Stepwise mutation of a nanobody against a roadblock-type dynein light chain

The target, a roadblock-type dynein light chain from Cryptococcus neoformans var. grubii: MQSAPEVETTLARLSTYRNIRGVMVLTRTRHTADTSNTSDTAVLQTTGTVFEGDGGKRYASAVESIVGGVTKALKECDESDEPKFMRIRTKKHELIITPDDKYVLVVLQDPGQ

The starting binder, a 123-residue nanobody: QVQLQESGGGLVQPGGSLRLSCAASGDFDSVLQVGWYRQAPGHQRELVAVKALLGKPDYTESVKGRFTISRDNARKMVYLQMNSLKPEDTAVYYCNAISLIPRSSYSDEYGYWGQGTQVTVSS

The two are predicted to dock like this:
């Protein structure tokens, strides 16, 4: 069972790293038909000021779009495939996304020296 | 950095069991995903099992129901329990870890690797 304490423990462990700007856990709940994509990735918990307030909402929305788009693209090539780990180097940061059937773990970090 | 060392391989009869261990040193807490891969002579390295921090493990189809990956953060260990072994499971098994910090620039295929442990299944 992925309870709130287990998620809190994971976030606390990861947030001790100096190069991490934030960690975010999204839930992937199955929804009824009319709003499934919008509600698929509710923010469960975050660390780091980058993910507070509107910043957190923008990143959660972006991650939902990335996971959804990649999942759709992969399934067109192989219906049984799905993304399990993504490392995206952007101009400013590195975004790590690890989707699961219940959760998406997101790390925003500096790419290191 | 993370260094990985596998152990527990050996010779076993078909139908037997082995438990592979992967001891991590260095910054195991930074590891976001662990896995086991294997390579038989003349073949490419293939995924066996993978486990992210949250969620359920995934397995290649040929080992589902027979193999179990697990991770022990307190002991800094990754395990692969292999049951009902078959001759086609004969290979060198490699532990893999993907961390917050990618392995050196441009050498970033799948993170950190151990040196492997041989598993031989034969009568």
């Amino acid at each position: 069972m992925q309870s709130a304490p287990e998620v809190e423990t994971t976030l606390a462990r990861l947030s001790t790293y100096r190069n991490i700007r934030g960690v975010m856990v999204l839930t992937r709940t199955r929804h009824t038909a009319d709003t499934s994509n919008t509600s698929d990735t509710a923010v469960l918990q975050t660390t780091g000021t980058v993910f507070e307030g509107d910043g957190g909402k923008r990143y959660a929305s972006a991650v939902e779009s990335i996971v959804g788009g990649v999942t759709k693209a992969l399934k067109e090539c192989d219906e049984s495939d799905e993304p399990k780990f993504m490392r995206i180097r952007t101009k400013k940061h590195e975004l790590i996304i690890t989707p699961d059937d219940k959760y998406v773990l997101v790390v925003l970090q500096d790419p290191g020296q | 950095q993370v260094q990985l060392q596998e152990s527990g391989g050996g010779l076993v009869q078909p139908g037997g069991s082995l438990r592979l261990s992967c001891a991590a040193s260095g910054d195991f807490d930074s590891v976001l995903q662990v896995g086991w891969y294997r390579q038989a002579p003349g073949h490419q390295r293939e995924l066996v099992a993978v486990k992210a921090l949250l969620g359920k493990p995934d397995y290649t189809e040929s080992v589902k129901g027979r193999f179990t990956i697990s991770r022990d953060n307190a002991r800094k260990m990754v395990y692969l329990q292999m049951n009902s072994l078959k001759p086609e499971d004969t290979a060198v098994y490699y532990c893999n870890a993907i961390s917050l910090i990618p392995r050196s620039s441009y050498s970033d295929e799948y993170g950190y690797w151990g040196q492997g442990t041989q598993v031989t299944v034969s009568s």

The site spans a target helix bearing Thr10, Arg13 and Leu14, neighbouring strands bearing Ile96, Leu105 and Val107, and loop residues such as Tyr17, Lys84 and Phe85. All three binder CDR loops reach it. Numbering is sequential along each chain, not by an antibody scheme. Structures and outcomes alike are computed, not measured in a laboratory. Each step mutates the binder and is compared with the working design, the best so far.

Step 1 changes Ala52 to Ile in CDR2, where the alanine has no lasting contact with the target. The variant ranks about level and is not kept. The isoleucine reaches target Thr98, but binder Leu100 loses target Tyr17 and binder Pro102 loses target Arg87, so gains and losses may cancel.

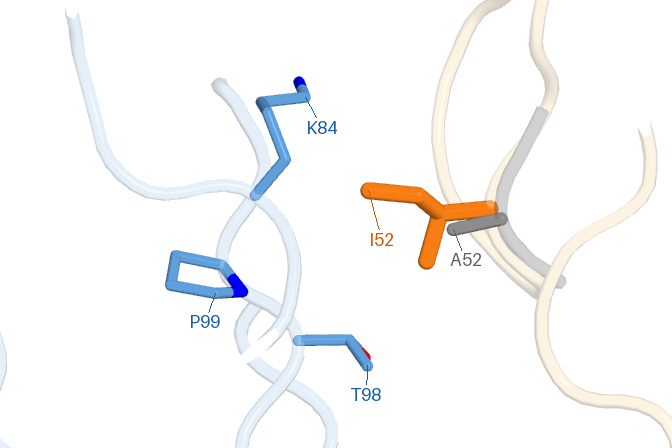
Ala52 to Ile near target Lys84, Thr98 and Pro99, with the old side chain gray, the new one orange and target residues blue. Each close-up shows one of several predicted models, with close polar atoms joined by dashes; only those that persist from model to model count as bonds in the text.

In step 2, CDR1 Asp29, which lies against target Arg13, goes to Val. Predicted affinity is essentially unchanged, and Asp29 stays. Valine touches the same arginine, suggesting that this contact does not depend on a negative charge.

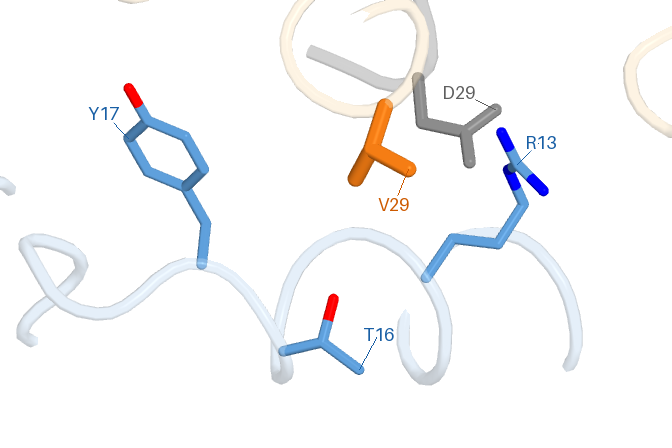
Asp29 to Val beside target Arg13, Thr16 and Tyr17.

Step 3 takes Pro102 to Ser in CDR3, where the proline rests on target Arg87. The two designs are comparable by the score, and proline remains. Serine keeps the contact, so the rigid ring appears dispensable.

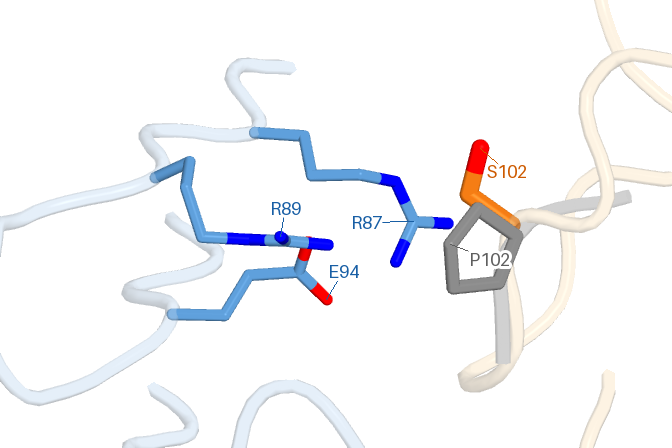
Pro102 to Ser with target Arg87, Arg89 and Glu94.

Step 4 revisits that neighbour of target Arg87 with Pro102 to Ala. The ranking again holds, as does the working design. Alanine makes no persistent contact, which implies that this position contributes little.

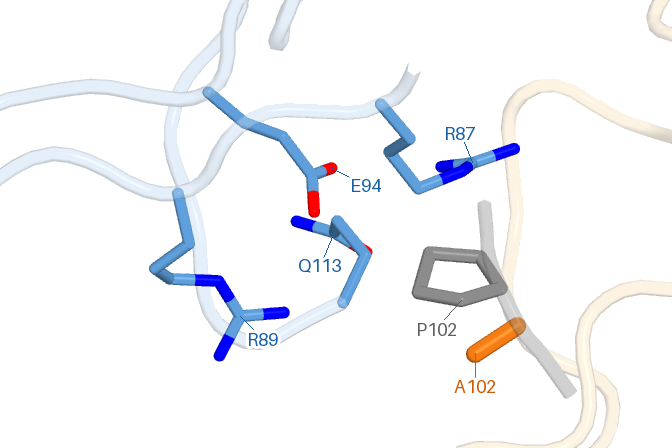
Pro102 to Ala with target Arg87, Arg89, Glu94 and Gln113.

Step 5 is Asp58 to Asn in CDR2. The aspartate forms a salt bridge with target Lys84 but also lies near the like-charged target Glu82. Predicted affinity hardly moves, and the mutation is set aside. Asparagine only grazes Lys84; removing the charge probably gives up an attraction and a repulsion together.

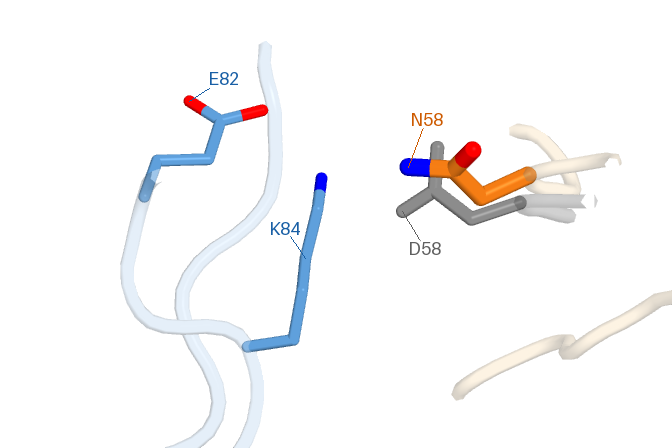
Asp58 to Asn near target Glu82 and Lys84.

Step 6 combines Gln33 to Met, Leu54 to Ile, Leu100 to Ile and Asp108 to Asn. Gln33 touches target Phe85, and Leu54 touches target Val25 and Tyr103. Leu100 sits among target Tyr17, Ile20, Val107 and Gln109, while Asp108 has no regular partner. The variant ranks better and becomes the working design. Met33 adds target Lys84 and Thr98, and Ile54 adds target Gln2, Thr10 and Leu105. Ile100 touches fewer side chains but keeps the backbone hydrogen bonds to target Arg87 and Gln109; Asn108 stays unengaged. Broader nonpolar contact at 33 and 54 is a plausible cause, though no mutation is isolated.

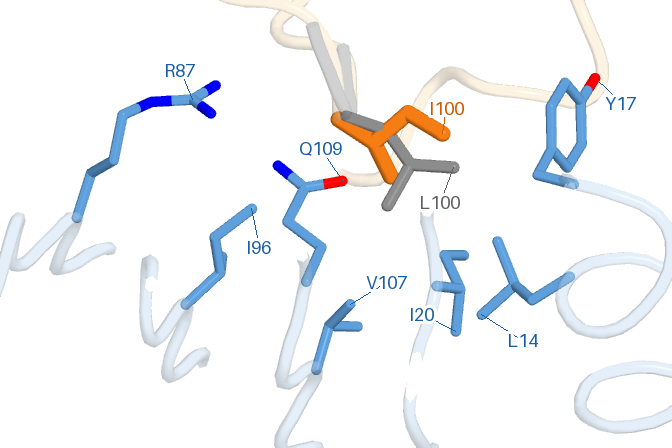
Leu100 to Ile among target residues including Tyr17, Ile20, Val107 and Gln109.

In step 7, CDR3 Ile101, which contacts target Gln113, goes to Leu. The result is close to a tie, so the working design stands. Leucine merely brushes target Arg87, suggesting that the Gln113 contact is worth little.

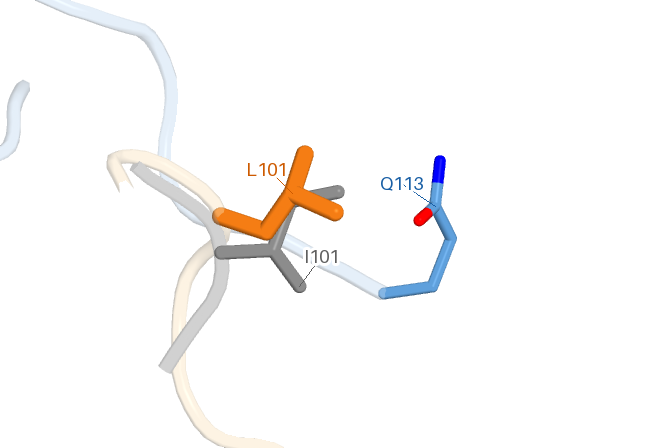
Ile101 to Leu beside target Gln113.

Step 8 joins Ala52 to Ile and Ile101 to Leu with Glu109 to Asp. Ala52 just skims target Thr98, Ile101 meets target Gln113, and Glu109 has no stable contact. Predicted affinity is higher, and all three are carried forward. Ile52 now lies against target Lys84, Thr98 and Asp100, whereas Leu101 makes only glancing contacts and Asp109 none that last. The larger side chain at 52 may fill a gap. Yet it made no difference in the starting design, so the benefit may depend on the accompanying mutations or come from them.

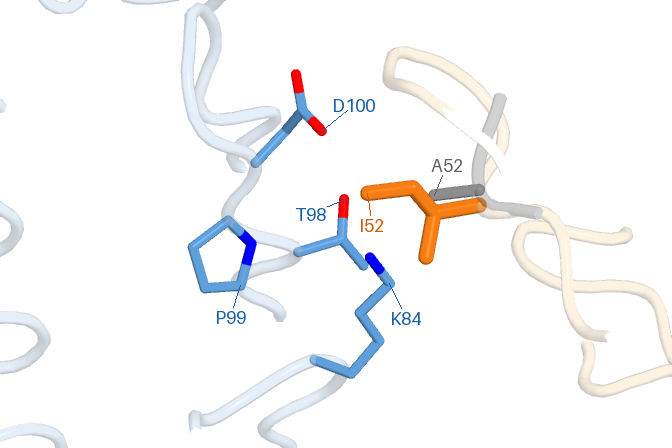
Ala52 to Ile with target Lys84, Thr98, Pro99 and Asp100.

Step 9 introduces Asp29 to Phe, Val50 to Ala, Leu101 to Trp and Tyr110 to Phe. Asp29 adjoins target Arg13, Val50 grazes target Lys84, Leu101 grazes target Asn19 and Gln109, and Tyr110 is unengaged. The variant is inferior by the score and is dropped. Phe29 retains Arg13 and Trp101 meets target Tyr17 and Asn19, while binder Ile54 trades target Thr10 for Val7. These contacts do not clearly explain the decline.

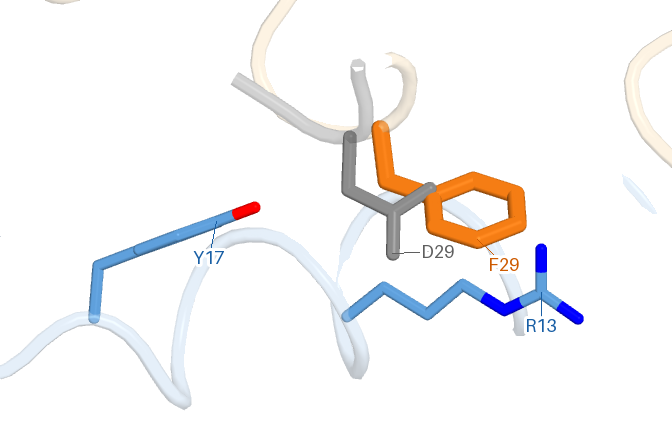
Asp29 to Phe beside target Arg13 and Tyr17.

Step 10 makes Asp29 to Ala, Ile52 to Gly, Ser99 to Thr and Ile100 to Thr. On the target, Asp29 touches Arg13; Ile52 touches Lys84, Thr98 and Asp100; Ser99 has a backbone hydrogen bond with Arg87; and Ile100 touches Tyr17, Ile20 and Ile96. This set ranks worse and is not adopted. Ala29 and Thr99 preserve the earlier contacts, but Gly52 loses all its partners, and Thr100 loses Tyr17, Ile20 and a backbone hydrogen bond to Arg87. Shrinking the two isoleucines is the likeliest cost.

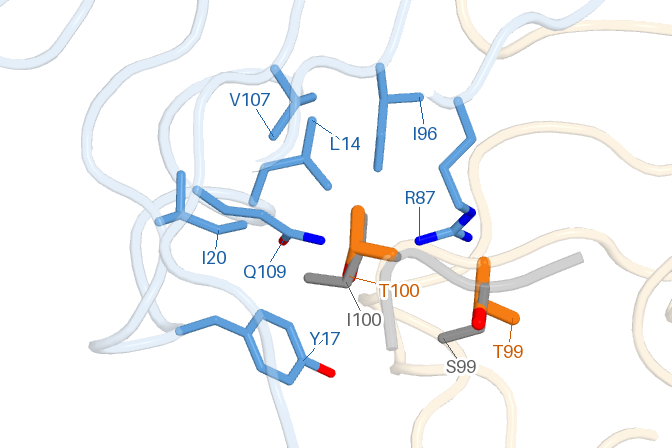
Ile100 to Thr and Ser99 to Thr near target Tyr17, Ile20, Arg87 and Ile96.

Step 11 comprises Ser30 to Phe, Met33 to Ile and Tyr110 to Asp. Ser30 lies against target Tyr17 and shares a backbone hydrogen bond with it, Met33 touches target Phe85, and Tyr110 lacks a steady partner. Predicted affinity is far lower, and the variant is discarded. It cannot be placed reliably on the target, so any reason is tentative, but phenylalanine may be too large for the space beside Tyr17.

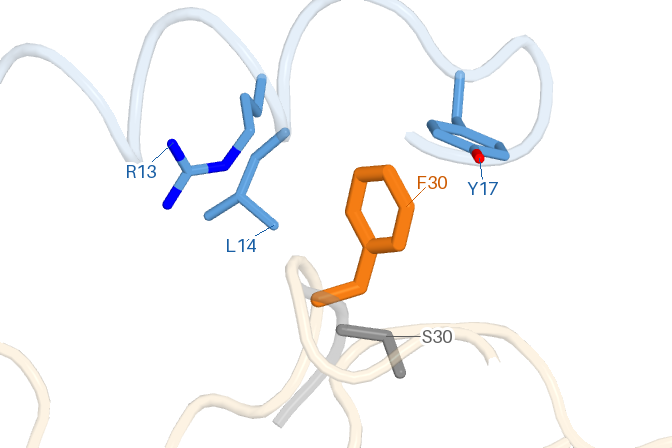
Ser30 to Phe near target Arg13, Leu14 and Tyr17.

Step 12 brings Ile54 to Lys, Asp58 to Leu, Ile98 to Arg and Tyr110 to Leu. Ile54 touches target Thr10 and Tyr103, Asp58 pairs with target Lys84, Ile98 touches target Phe85, and Tyr110 is free. The variant ranks far worse and is rejected. The binder takes a different pose, with Lys54 against target Asp100, Leu58 against target Leu14, and Arg98 and Leu110 unengaged. Two positive charges at largely nonpolar contacts may make the original pose unfavorable.

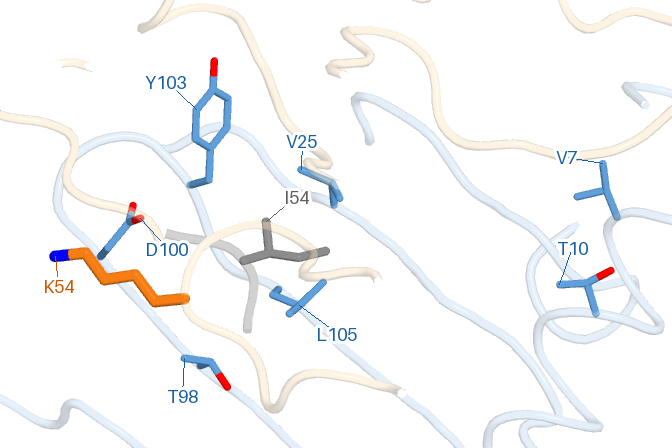
Ile54 to Lys with target residues including Thr10, Asp100, Tyr103 and Leu105.

Step 13 applies Leu32 to Val, Ile54 to Val and Lys56 to Met. On the target, Leu32 nestles among Leu14, Phe85 and Ile96; Ile54 meets Thr10 and Tyr103; and Lys56 has a backbone hydrogen bond with Asp100 and a salt bridge with Asp101. By the score the variant is far inferior, and it is not retained. No dependable pose emerges. The shorter valines may leave hydrophobic space unfilled, and methionine cannot form the salt bridge.

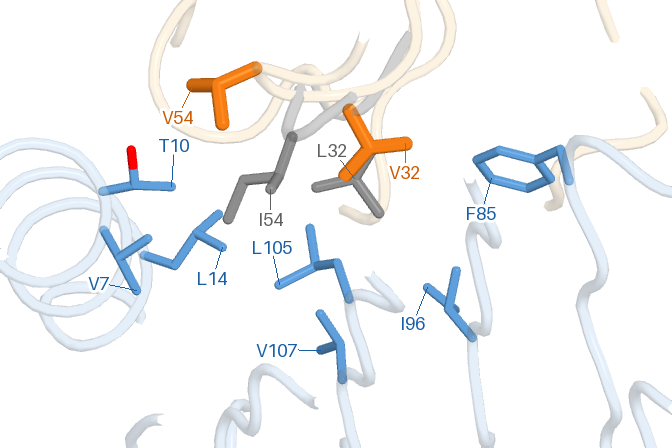
Ile54 to Val and Leu32 to Val, laid onto the working design's pose, near target Thr10, Leu14, Phe85 and Ile96.

Step 14 consists of Asp29 to Glu, Ile54 to Met, Ile98 to Leu and Ile100 to Glu. Their target partners beforehand are Arg13 for 29, Thr10 and Tyr103 for 54, Phe85 for 98, and Tyr17, Ile20 and Ile96 for 100. Predicted affinity falls steeply, so the working design is kept. The variant's placement is uncertain. Glu100 is the leading suspect, since burying a carboxylate among nonpolar groups is costly.

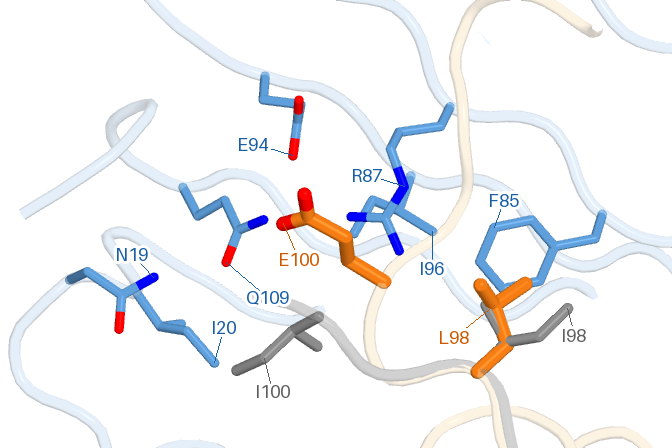
Ile100 to Glu and Ile98 to Leu, laid onto the working design's pose, near target Ile20, Phe85, Arg87 and Ile96.

Step 15 groups Leu32 to Arg, Met33 to Tyr, Ile52 to Asn and Ile54 to Thr. Leu32 and Met33 share target Phe85, Ile52 reaches target Lys84, Thr98 and Asp100, and Ile54 meets target Thr10 and Tyr103. The combination ranks much worse and is abandoned. There is no trustworthy pose to inspect, but four nonpolar contacts become more polar at once, and Arg32 would bring a charge close to target Leu14 and Ile96.

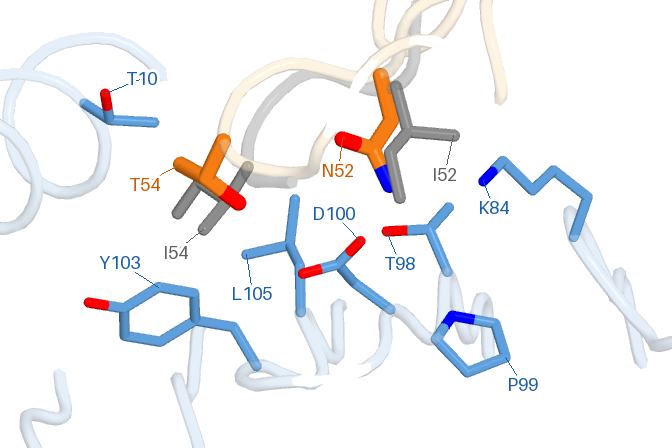
Ile54 to Thr and Ile52 to Asn, laid onto the working design's pose, near target Thr10, Lys84, Thr98 and Tyr103.

Step 16 tests Asp29 to Met, Ser30 to His, Leu53 to Ala and Ile100 to Trp. On the target, Asp29 touches Arg13, Ser30 and Ile100 both touch Tyr17, and Leu53 contacts Thr10, Leu14 and Leu105. Predicted affinity is much lower, and none is kept. The pose is unresolved; the new rings at 30 and 100 could crowd Tyr17, while Ala53 could leave a cavity.

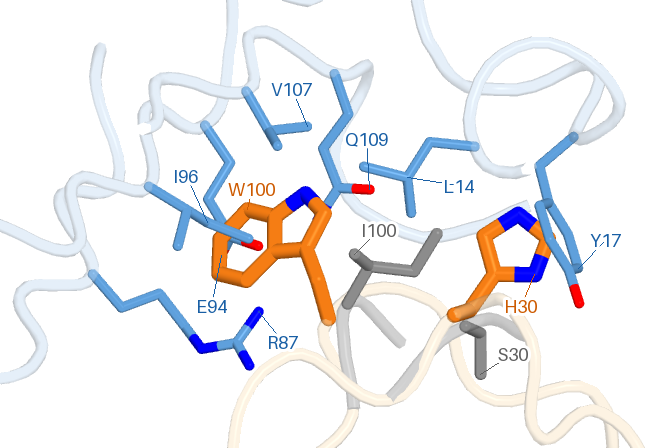
Ile100 to Trp and Ser30 to His, laid onto the working design's pose, near target Leu14, Tyr17, Ile96 and Val107.

Step 17 is Gly111 to Asp in CDR3, where the glycine makes no sustained target contact. The variant is superior by the score and becomes the working design. The aspartate makes no such contact either. Elsewhere, however, binder Leu32 gains target Val107, binder Ile100 gains a backbone hydrogen bond with target Asn19, and binder Asn108 hydrogen bonds to target Arg89. The effect is presumably indirect, perhaps because replacing a flexible glycine steadies the loop.

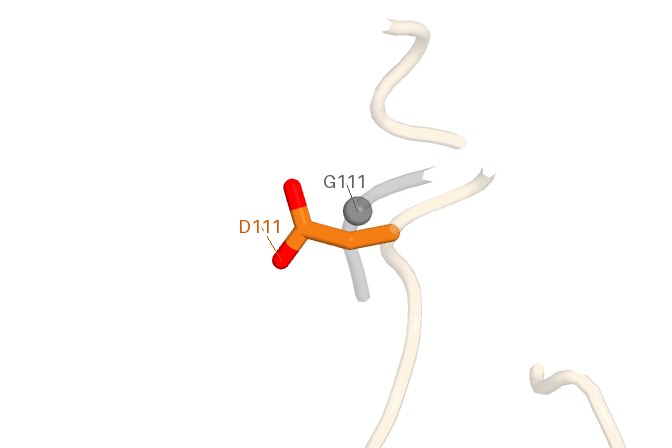
Gly111 to Asp, with no target residue close enough to be drawn.

The best design overall is that of step 17, which also carries the mutations of steps 6 and 8. It ranks far better than the start, and its interface is predicted with confidence.

Its sequence: QVQLQESGGGLVQPGGSLRLSCAASGDFDSVLMVGWYRQAPGHQRELVAVKILIGKPDYTESVKGRFTISRDNARKMVYLQMNSLKPEDTAVYYCNAISILPRSSYSNDYDYWGQGTQVTVSS

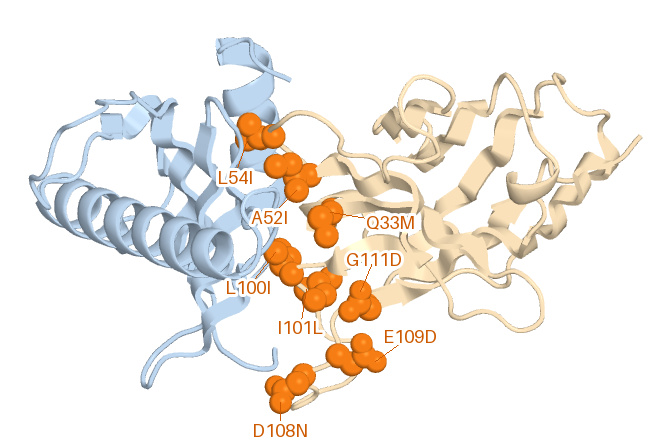
The whole final complex, with the target pale blue, the binder pale orange and side chains that differ from the start as orange spheres.

For this target, the predictions favor medium-sized nonpolar side chains across the centre of the interface. Binder Leu32 and Leu53 cover the patch around target Leu14, and Met33 and Ile98 meet target Phe85. Binder Ile52 lies against target Thr98, Ile54 against target Thr10 and Tyr103, and Ile100 against target Tyr17 and Ile20. A small residue appears to suit binder position 30, and backbone hydrogen bonds at 56, 99 and 100 line the edges. Binder positions 29, 58 and 102 tolerate the single substitutions tried, while Asp rather than Gly at 111 seems to help from outside the interface.

The predictions argue against putting charged or polar groups at the nonpolar contacts, shortening those side chains, or placing bulky rings at binder positions 30 and 100. These cautions all come from combined mutations, so each position's share remains an inference.